The target is an NlpC/P60 domain-containing protein from Acinetobacter, and the binder is a nanobody.

Target sequence: MSIDNLLDRTWSNEYTCNEFAIEAWMQITGEDIAKRLQDSLNGQKPFKKLRKQKSPCIVYMTNNDRSSTHVGLFYCDKLLHLTPCGVQFIPLEFMQNHFKEVRFYK

Starting nanobody: QVQLVESGGGLVQAGGSLRLSCAASGSKREFDFMGWYRQAPGKQRELVAAIYSNGKIKYGDFVKGRFTISRGNAKNTVYLQMNSLSVEDTAVYYCAAARWESIGYIKAYWGQGTQVTVSS

The site centres on a short target helix, E93 to Q96, and the strand and loops beside it. Target F94 is surrounded by the binder's F33, Y37, A96, A98, I106, A108 and W110. Numbering is sequential along each chain, with no antibody scheme applied. All structures and binding outcomes here are computational estimates, and none has been measured.

## Trial 1

Q: What does W100F/A108P, in the binder's CDR3, do to the starting design?

A: Predicted affinity is lower, so the start remains the incumbent, or best design so far. Binder W100 hydrogen-bonds to target H98 and lies against H98 and F99, while binder A108 touches target F94. The variant cannot be placed reliably. Phenylalanine lacks tryptophan's hydrogen-bond donor, a plausible cost, but neither mutation is tested alone.

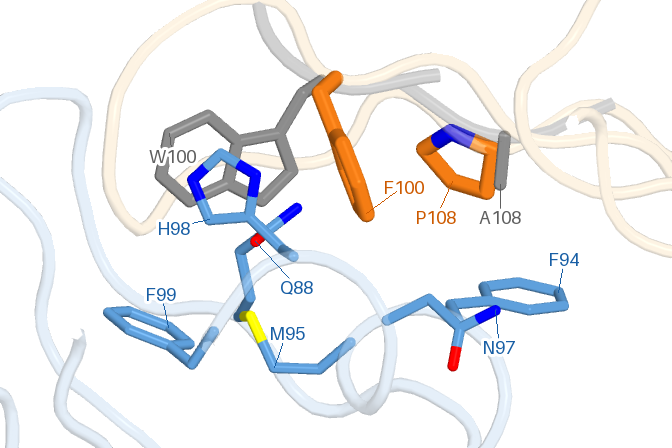
W100F/A108P near target F94, H98 and F99, with old side chains gray, new ones orange and target residues blue. In every panel, a dashed line is a polar contact in that particular model; the discussion ignores those that don't recur across predictions.

## Trial 2

Q: How does I103H/I106H, which puts histidines into CDR3, fare?

A: It scores far below the incumbent and is dropped. Binder I103 only grazes target T83 and P84, whereas binder I106 nestles among target I90, F94 and M95. No dependable complex emerges, but a polar ring probably suits that greasy patch poorly.

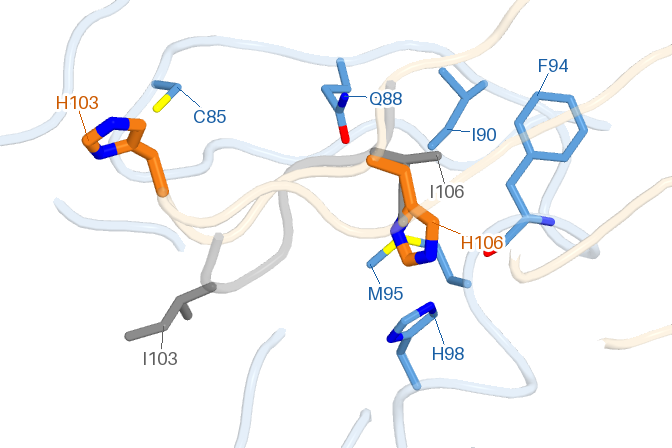
I103H/I106H with target C85, Q88, I90, F94 and M95.

## Trial 3

Q: What happens with I103Y alone?

A: Predicted affinity is higher, making this the incumbent. Where isoleucine skims target T83 and P84, tyrosine rests against P84 and C85. With CDR3 in its present form, the broader ring seems to reach this target loop better.

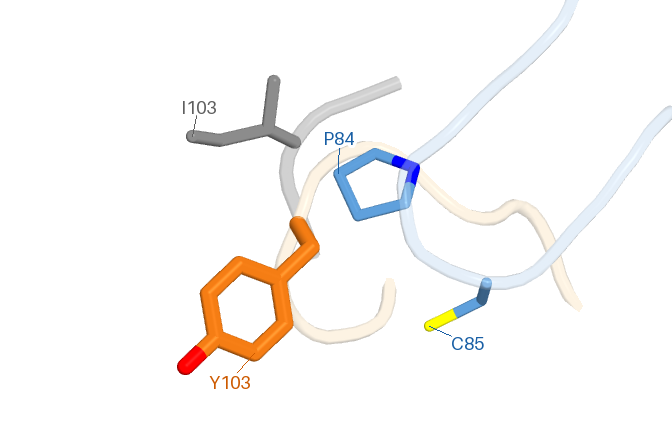
I103Y beside target P84 and C85.

## Trial 4

Q: How does A96I/W100L in CDR3 compare?

A: It scores far below the incumbent, which stays. Binder A96 sits against target F94, and binder W100 contacts target M95, H98 and F99, hydrogen-bonding to H98. The variant's placement is uncertain. Isoleucine may crowd F94, and leucine offers neither a ring nor a side-chain donor, so either could contribute.

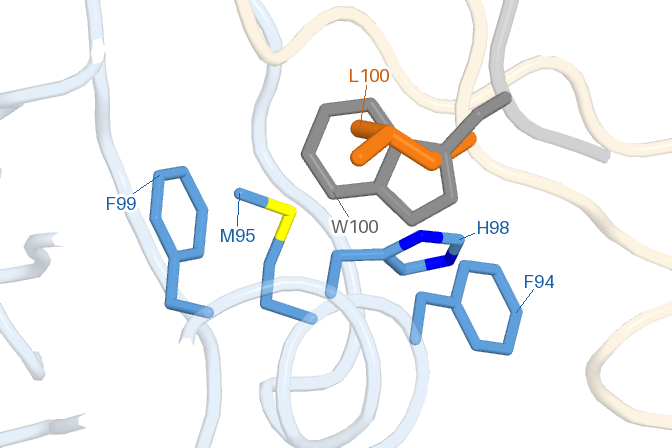
W100L with target F94, M95, H98 and F99.

## Trial 5

Q: What comes of F33I/W100V/I106N, spanning CDR1 and CDR3?

A: Predicted affinity is much lower, and nothing is kept. In the incumbent, F33 leans on target E93 and F94, W100 covers target H98, and I106 meets the target's I90, F94 and M95. Removing aromatic rings while bringing an amide to a hydrophobic patch may undermine this core, though there is no trustworthy pose to confirm it.

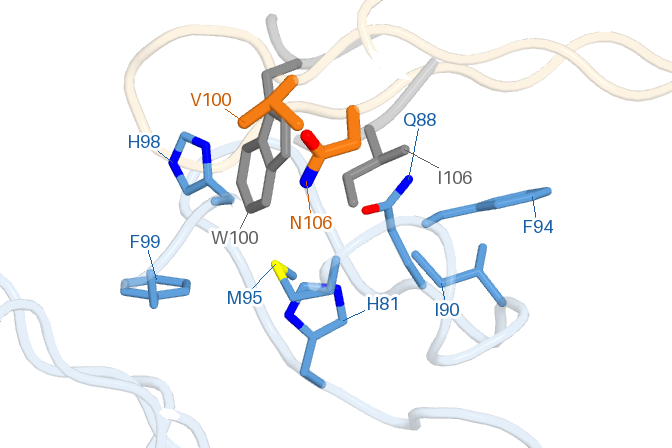
W100V/I106N, overlaid on the earlier design's pose, with target I90, F94, M95 and H98.

## Trial 6

Q: Where does K56Y/A96F/Y103L, across CDR2 and CDR3, land?

A: It scores far below the incumbent and is set aside. Binder K56 hardly reaches target N97, binder A96 adjoins target F94, and binder Y103 lies on target P84 and C85. The new contacts are unresolved. A phenyl ring in place of alanine's methyl could be too bulky, but the other mutations may share the blame.

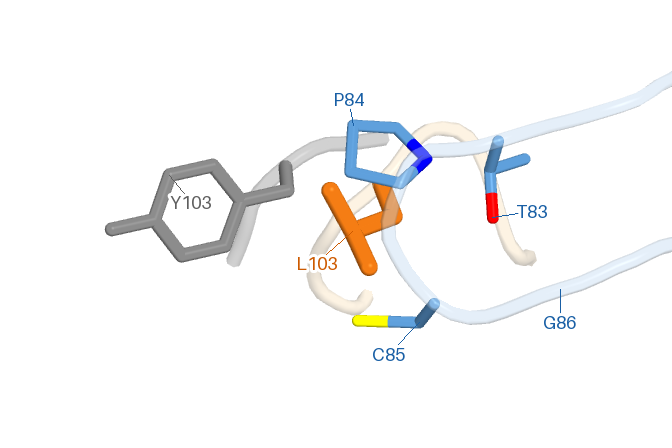
Y103L, overlaid on the earlier design's pose, with target T83, P84 and C85.

## Trial 7

Q: What is the effect of W100Y/G104P in CDR3?

A: The pair scores above the incumbent and replaces it. Binder W100's contacts with target M95, H98 and F99 give way to a tyrosine that touches target N97 and H98 and hydrogen-bonds to their backbone. Binder G104 makes only glancing contact, whereas proline settles against target H70, T83 and F99.

Binder Y103 also shifts, leaving target P84 for S68 and F99, and binder K58 loses its hydrogen bond to target Q96. Proline may stiffen the loop while adding nonpolar surface, but the gain belongs to the pair.

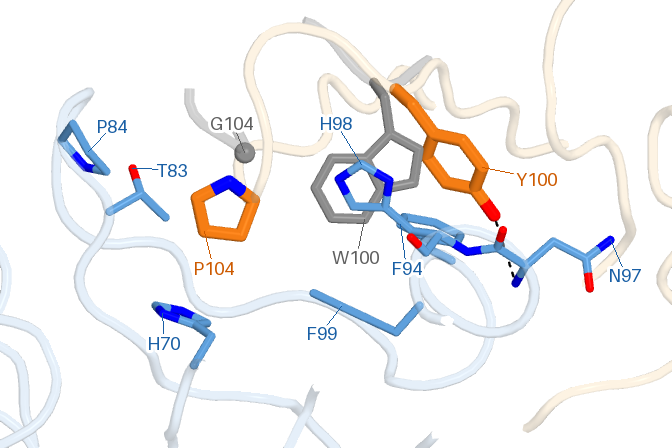
W100Y/G104P with target H70, T83, N97, H98 and F99.

## Trial 8

Q: What does Y52N do in CDR2?

A: Predicted affinity is lower, so Y52 stays. The tyrosine hydrogen-bonds to the backbone of target E93 and lies along Q96 and N97. Asparagine loses that bond and scarcely reaches the other residues, probably because it is too short. CDR3 gains hydrogen bonds to target F94 and H98 and loses its bond to S68, an exchange that apparently does not compensate.

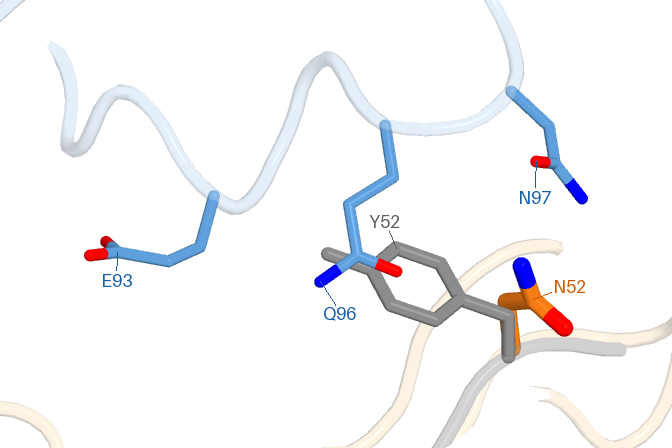
Y52N beside target E93, Q96 and N97.

## Trial 9

Q: How does the design respond to I106M in CDR3?

A: It scores below the incumbent, which is retained. The binder's backbone hydrogen bond to target Q88 survives, but of isoleucine's contacts with target I90, F94, M95 and H98, methionine keeps only M95. A compact, branched side chain appears to fit here better than a long, flexible one.

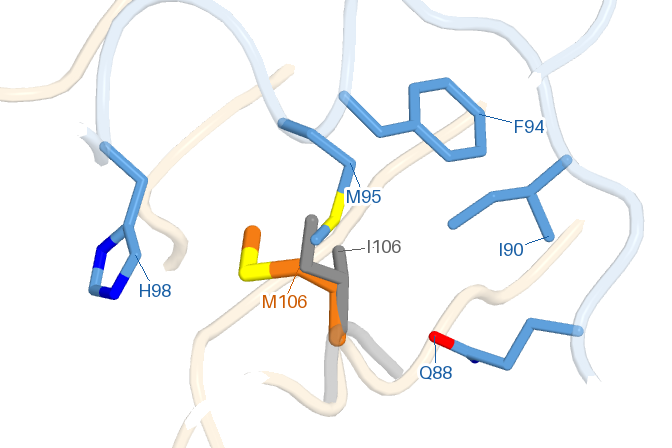
I106M with target Q88, I90, F94, M95 and H98.

## Trial 10

Q: What about A96S, at the base of CDR3?

A: Predicted affinity is about the same, and the incumbent keeps A96. Serine touches target F94 as alanine does, and binder Y100 gains a hydrogen bond to that residue's backbone without evident benefit. Small size may matter more than polarity here.

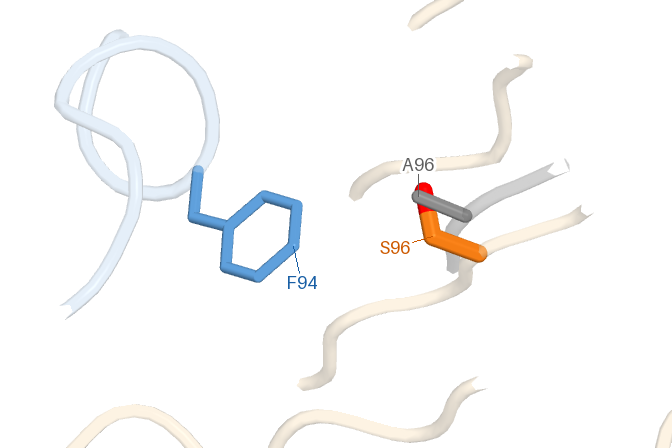
A96S beside target F94.

## Trial 11

Q: How does F33W/Y103S, enlarging a CDR1 residue and shrinking one in CDR3, turn out?

A: Predicted affinity is far lower, and both mutations are discarded. Binder F33 contacts target E93 and F94, while binder Y103 contacts target S68, H98 and F99 and hydrogen-bonds to the S68 backbone. The variant has no convincing placement. Tryptophan could overfill the space by the helix, but its effect cannot be separated from serine's.

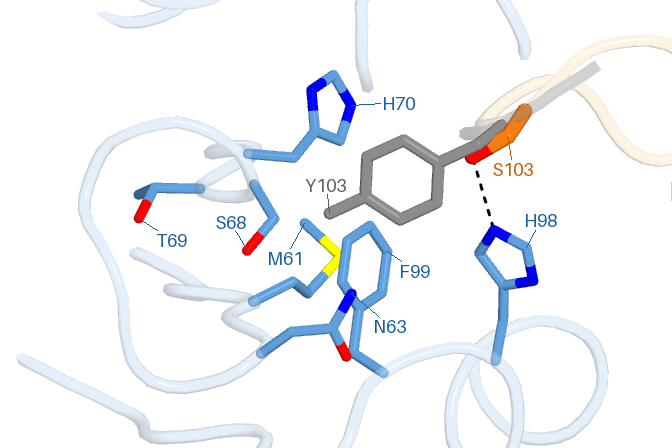
Y103S with target S68, H70, H98 and F99.

## Trial 12

Q: What follows from Y103G/A108P in CDR3?

A: This variant scores above the incumbent and takes over. Binder G103 gives up the ring's contacts and hydrogen-bonds to target H98 through its backbone. Binder P108 touches target F94, as alanine does. Elsewhere, binder Y100 gains a hydrogen bond to the target's F94 backbone, and binder P104 reaches target P84.

Glycine's freedom next to P104 may let the loop seat more closely. A108P also appears in the lower-scoring first trial, a reminder that a combination's result need not apply to each member.

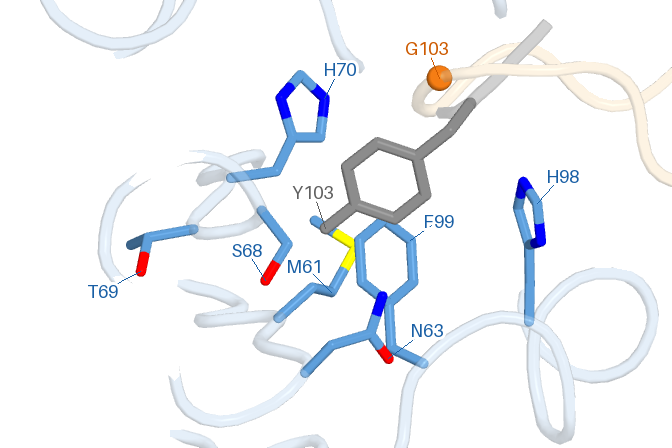
Y103G with target S68, H70, H98 and F99.

## Trial 13

Q: What does F33L/Y52M/Y100F, a mutation in each CDR, produce?

A: Predicted affinity is much lower, leaving the incumbent in place. Binder F33 lies against target E93 and F94. Binder Y52 hydrogen-bonds to target E93 and Q96, and binder Y100 to the target backbone at F94 and N97. No reliable pose is found, but losing the tyrosine hydroxyls and some aromatic surface plausibly loosens the fit around the helix.

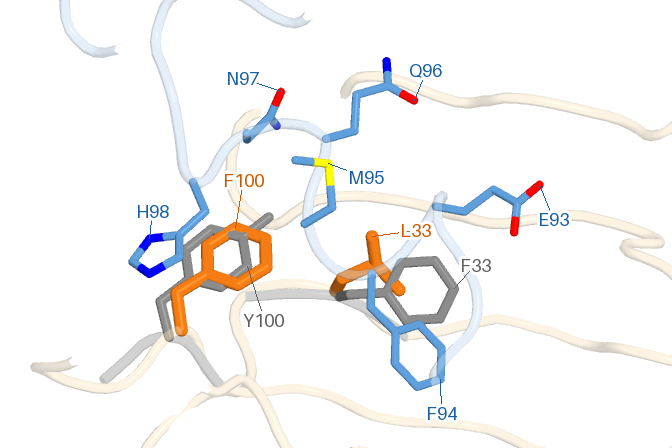
F33L/Y100F, overlaid on the earlier design's pose, with target E93, F94, N97 and H98.

## Trial 14

Q: How do the CDR3 neighbours Y105F/I106R perform?

A: They score far below the incumbent and are not adopted. Binder Y105 rests on target C85 and Q88, and binder I106 occupies the hydrophobic patch around target F94. The variant's geometry is uncertain. Burying a long, charged arginine there is a likely penalty, although the missing hydroxyl could also matter.

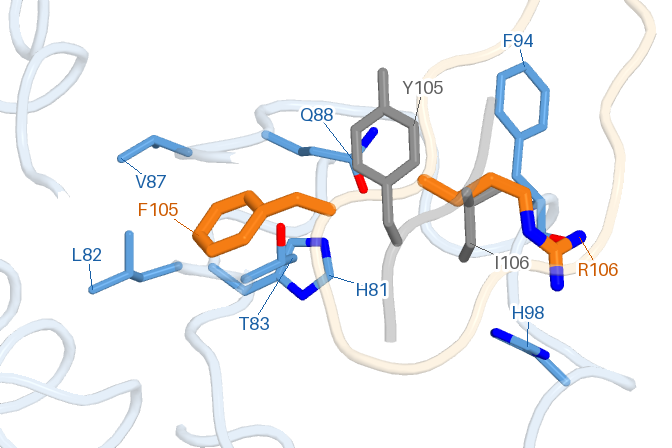
Y105F/I106R, overlaid on the earlier design's pose, with target T83, Q88, F94 and H98.

## Trial 15

Q: What is the result of Y52N/Y100W/Y105E, in CDR2 and CDR3?

A: Predicted affinity is far lower, so the incumbent stands. The nanobody adopts a different pose. Its residue 52 leaves target E93, Q96 and N97 for C85. Its W100 contacts target H81, T83, M95, H98 and F99, bonding to H98 in place of tyrosine's bonds to F94 and N97. Its residue 105 moves from target C85 and Q88 to W11, T16, C17, N18 and T69. These new contacts seem a poor substitute for the original arrangement.

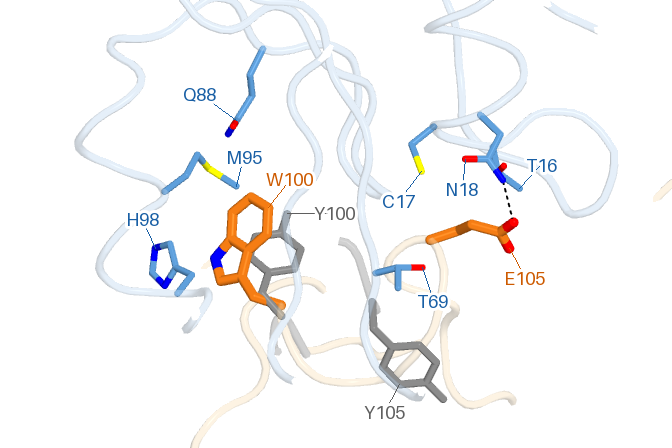
Y100W/Y105E, with the earlier binder overlaid on the variant's pose, near target T16, N18, T69 and H98.

## Trial 16

Q: How does R99L/S102P/I106V, all within CDR3, compare?

A: Predicted affinity is higher, and the variant becomes the incumbent. Binder positions 99 and 102 have no persistent target contact before or after. Binder V106 preserves isoleucine's backbone bond to target Q88 and its contacts with I90, F94, M95 and H98. The backbone of binder Y105 gains a hydrogen bond to target H98, while binder Y52 loses its bond to target Q96. The contacts do not clearly explain the gain; a better-organized loop is one possibility.

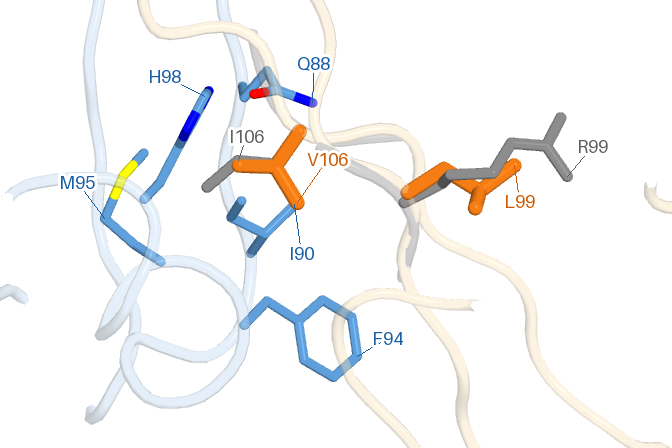
R99L/I106V with target Q88, I90, F94, M95 and H98.

## The resulting design

The best design overall comes from trial 16 and carries R99L/W100Y/S102P/I103G/G104P/I106V/A108P. Its predicted affinity is far higher than the start's, and its interface is modelled with confidence.

Final nanobody: QVQLVESGGGLVQAGGSLRLSCAASGSKREFDFMGWYRQAPGKQRELVAAIYSNGKIKYGDFVKGRFTISRGNAKNTVYLQMNSLSVEDTAVYYCAAALYEPGPYVKPYWGQGTQVTVSS

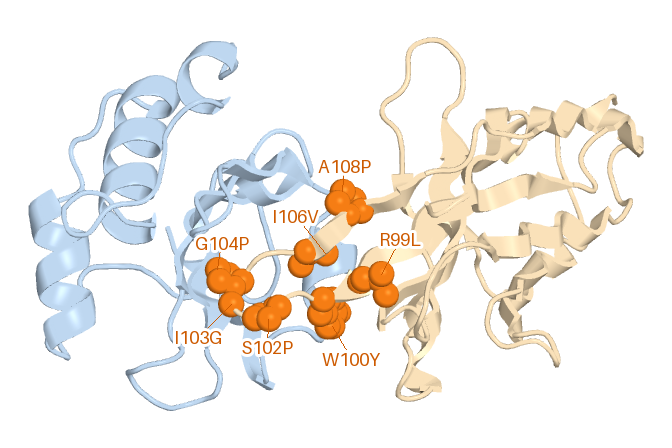
The whole final complex, with the target pale blue, the binder pale orange and side chains that differ from the start as orange spheres.

Q: What does this target want from a binder?

A: The predictions favor a close hydrophobic enclosure of target F94, formed by the binder's aromatic F33, Y37 and W110 and its compact A96, A98, V106 and P108. Binder position 106 does best with isoleucine or valine, and 96 accepts alanine or serine. Tyrosines at binder 52 and 100 combine ring contact with hydrogen bonds to the target backbone.

Along CDR3, the favored design uses the backbone of E101, G103 and Y105 to hydrogen-bond to target H98, while binder P104 meets target H70, T83, P84 and F99. This suggests that loop shape matters alongside side-chain chemistry, though the glycine and prolines are only tested in combinations.

The clearest things to avoid in the binder are asparagine at 52 and methionine at 106, each of which lowers predicted affinity alone. Combinations that replace F33, put a bulky residue at 96, remove the side-chain donor at 100, or make 106 polar or charged also consistently score below their incumbents.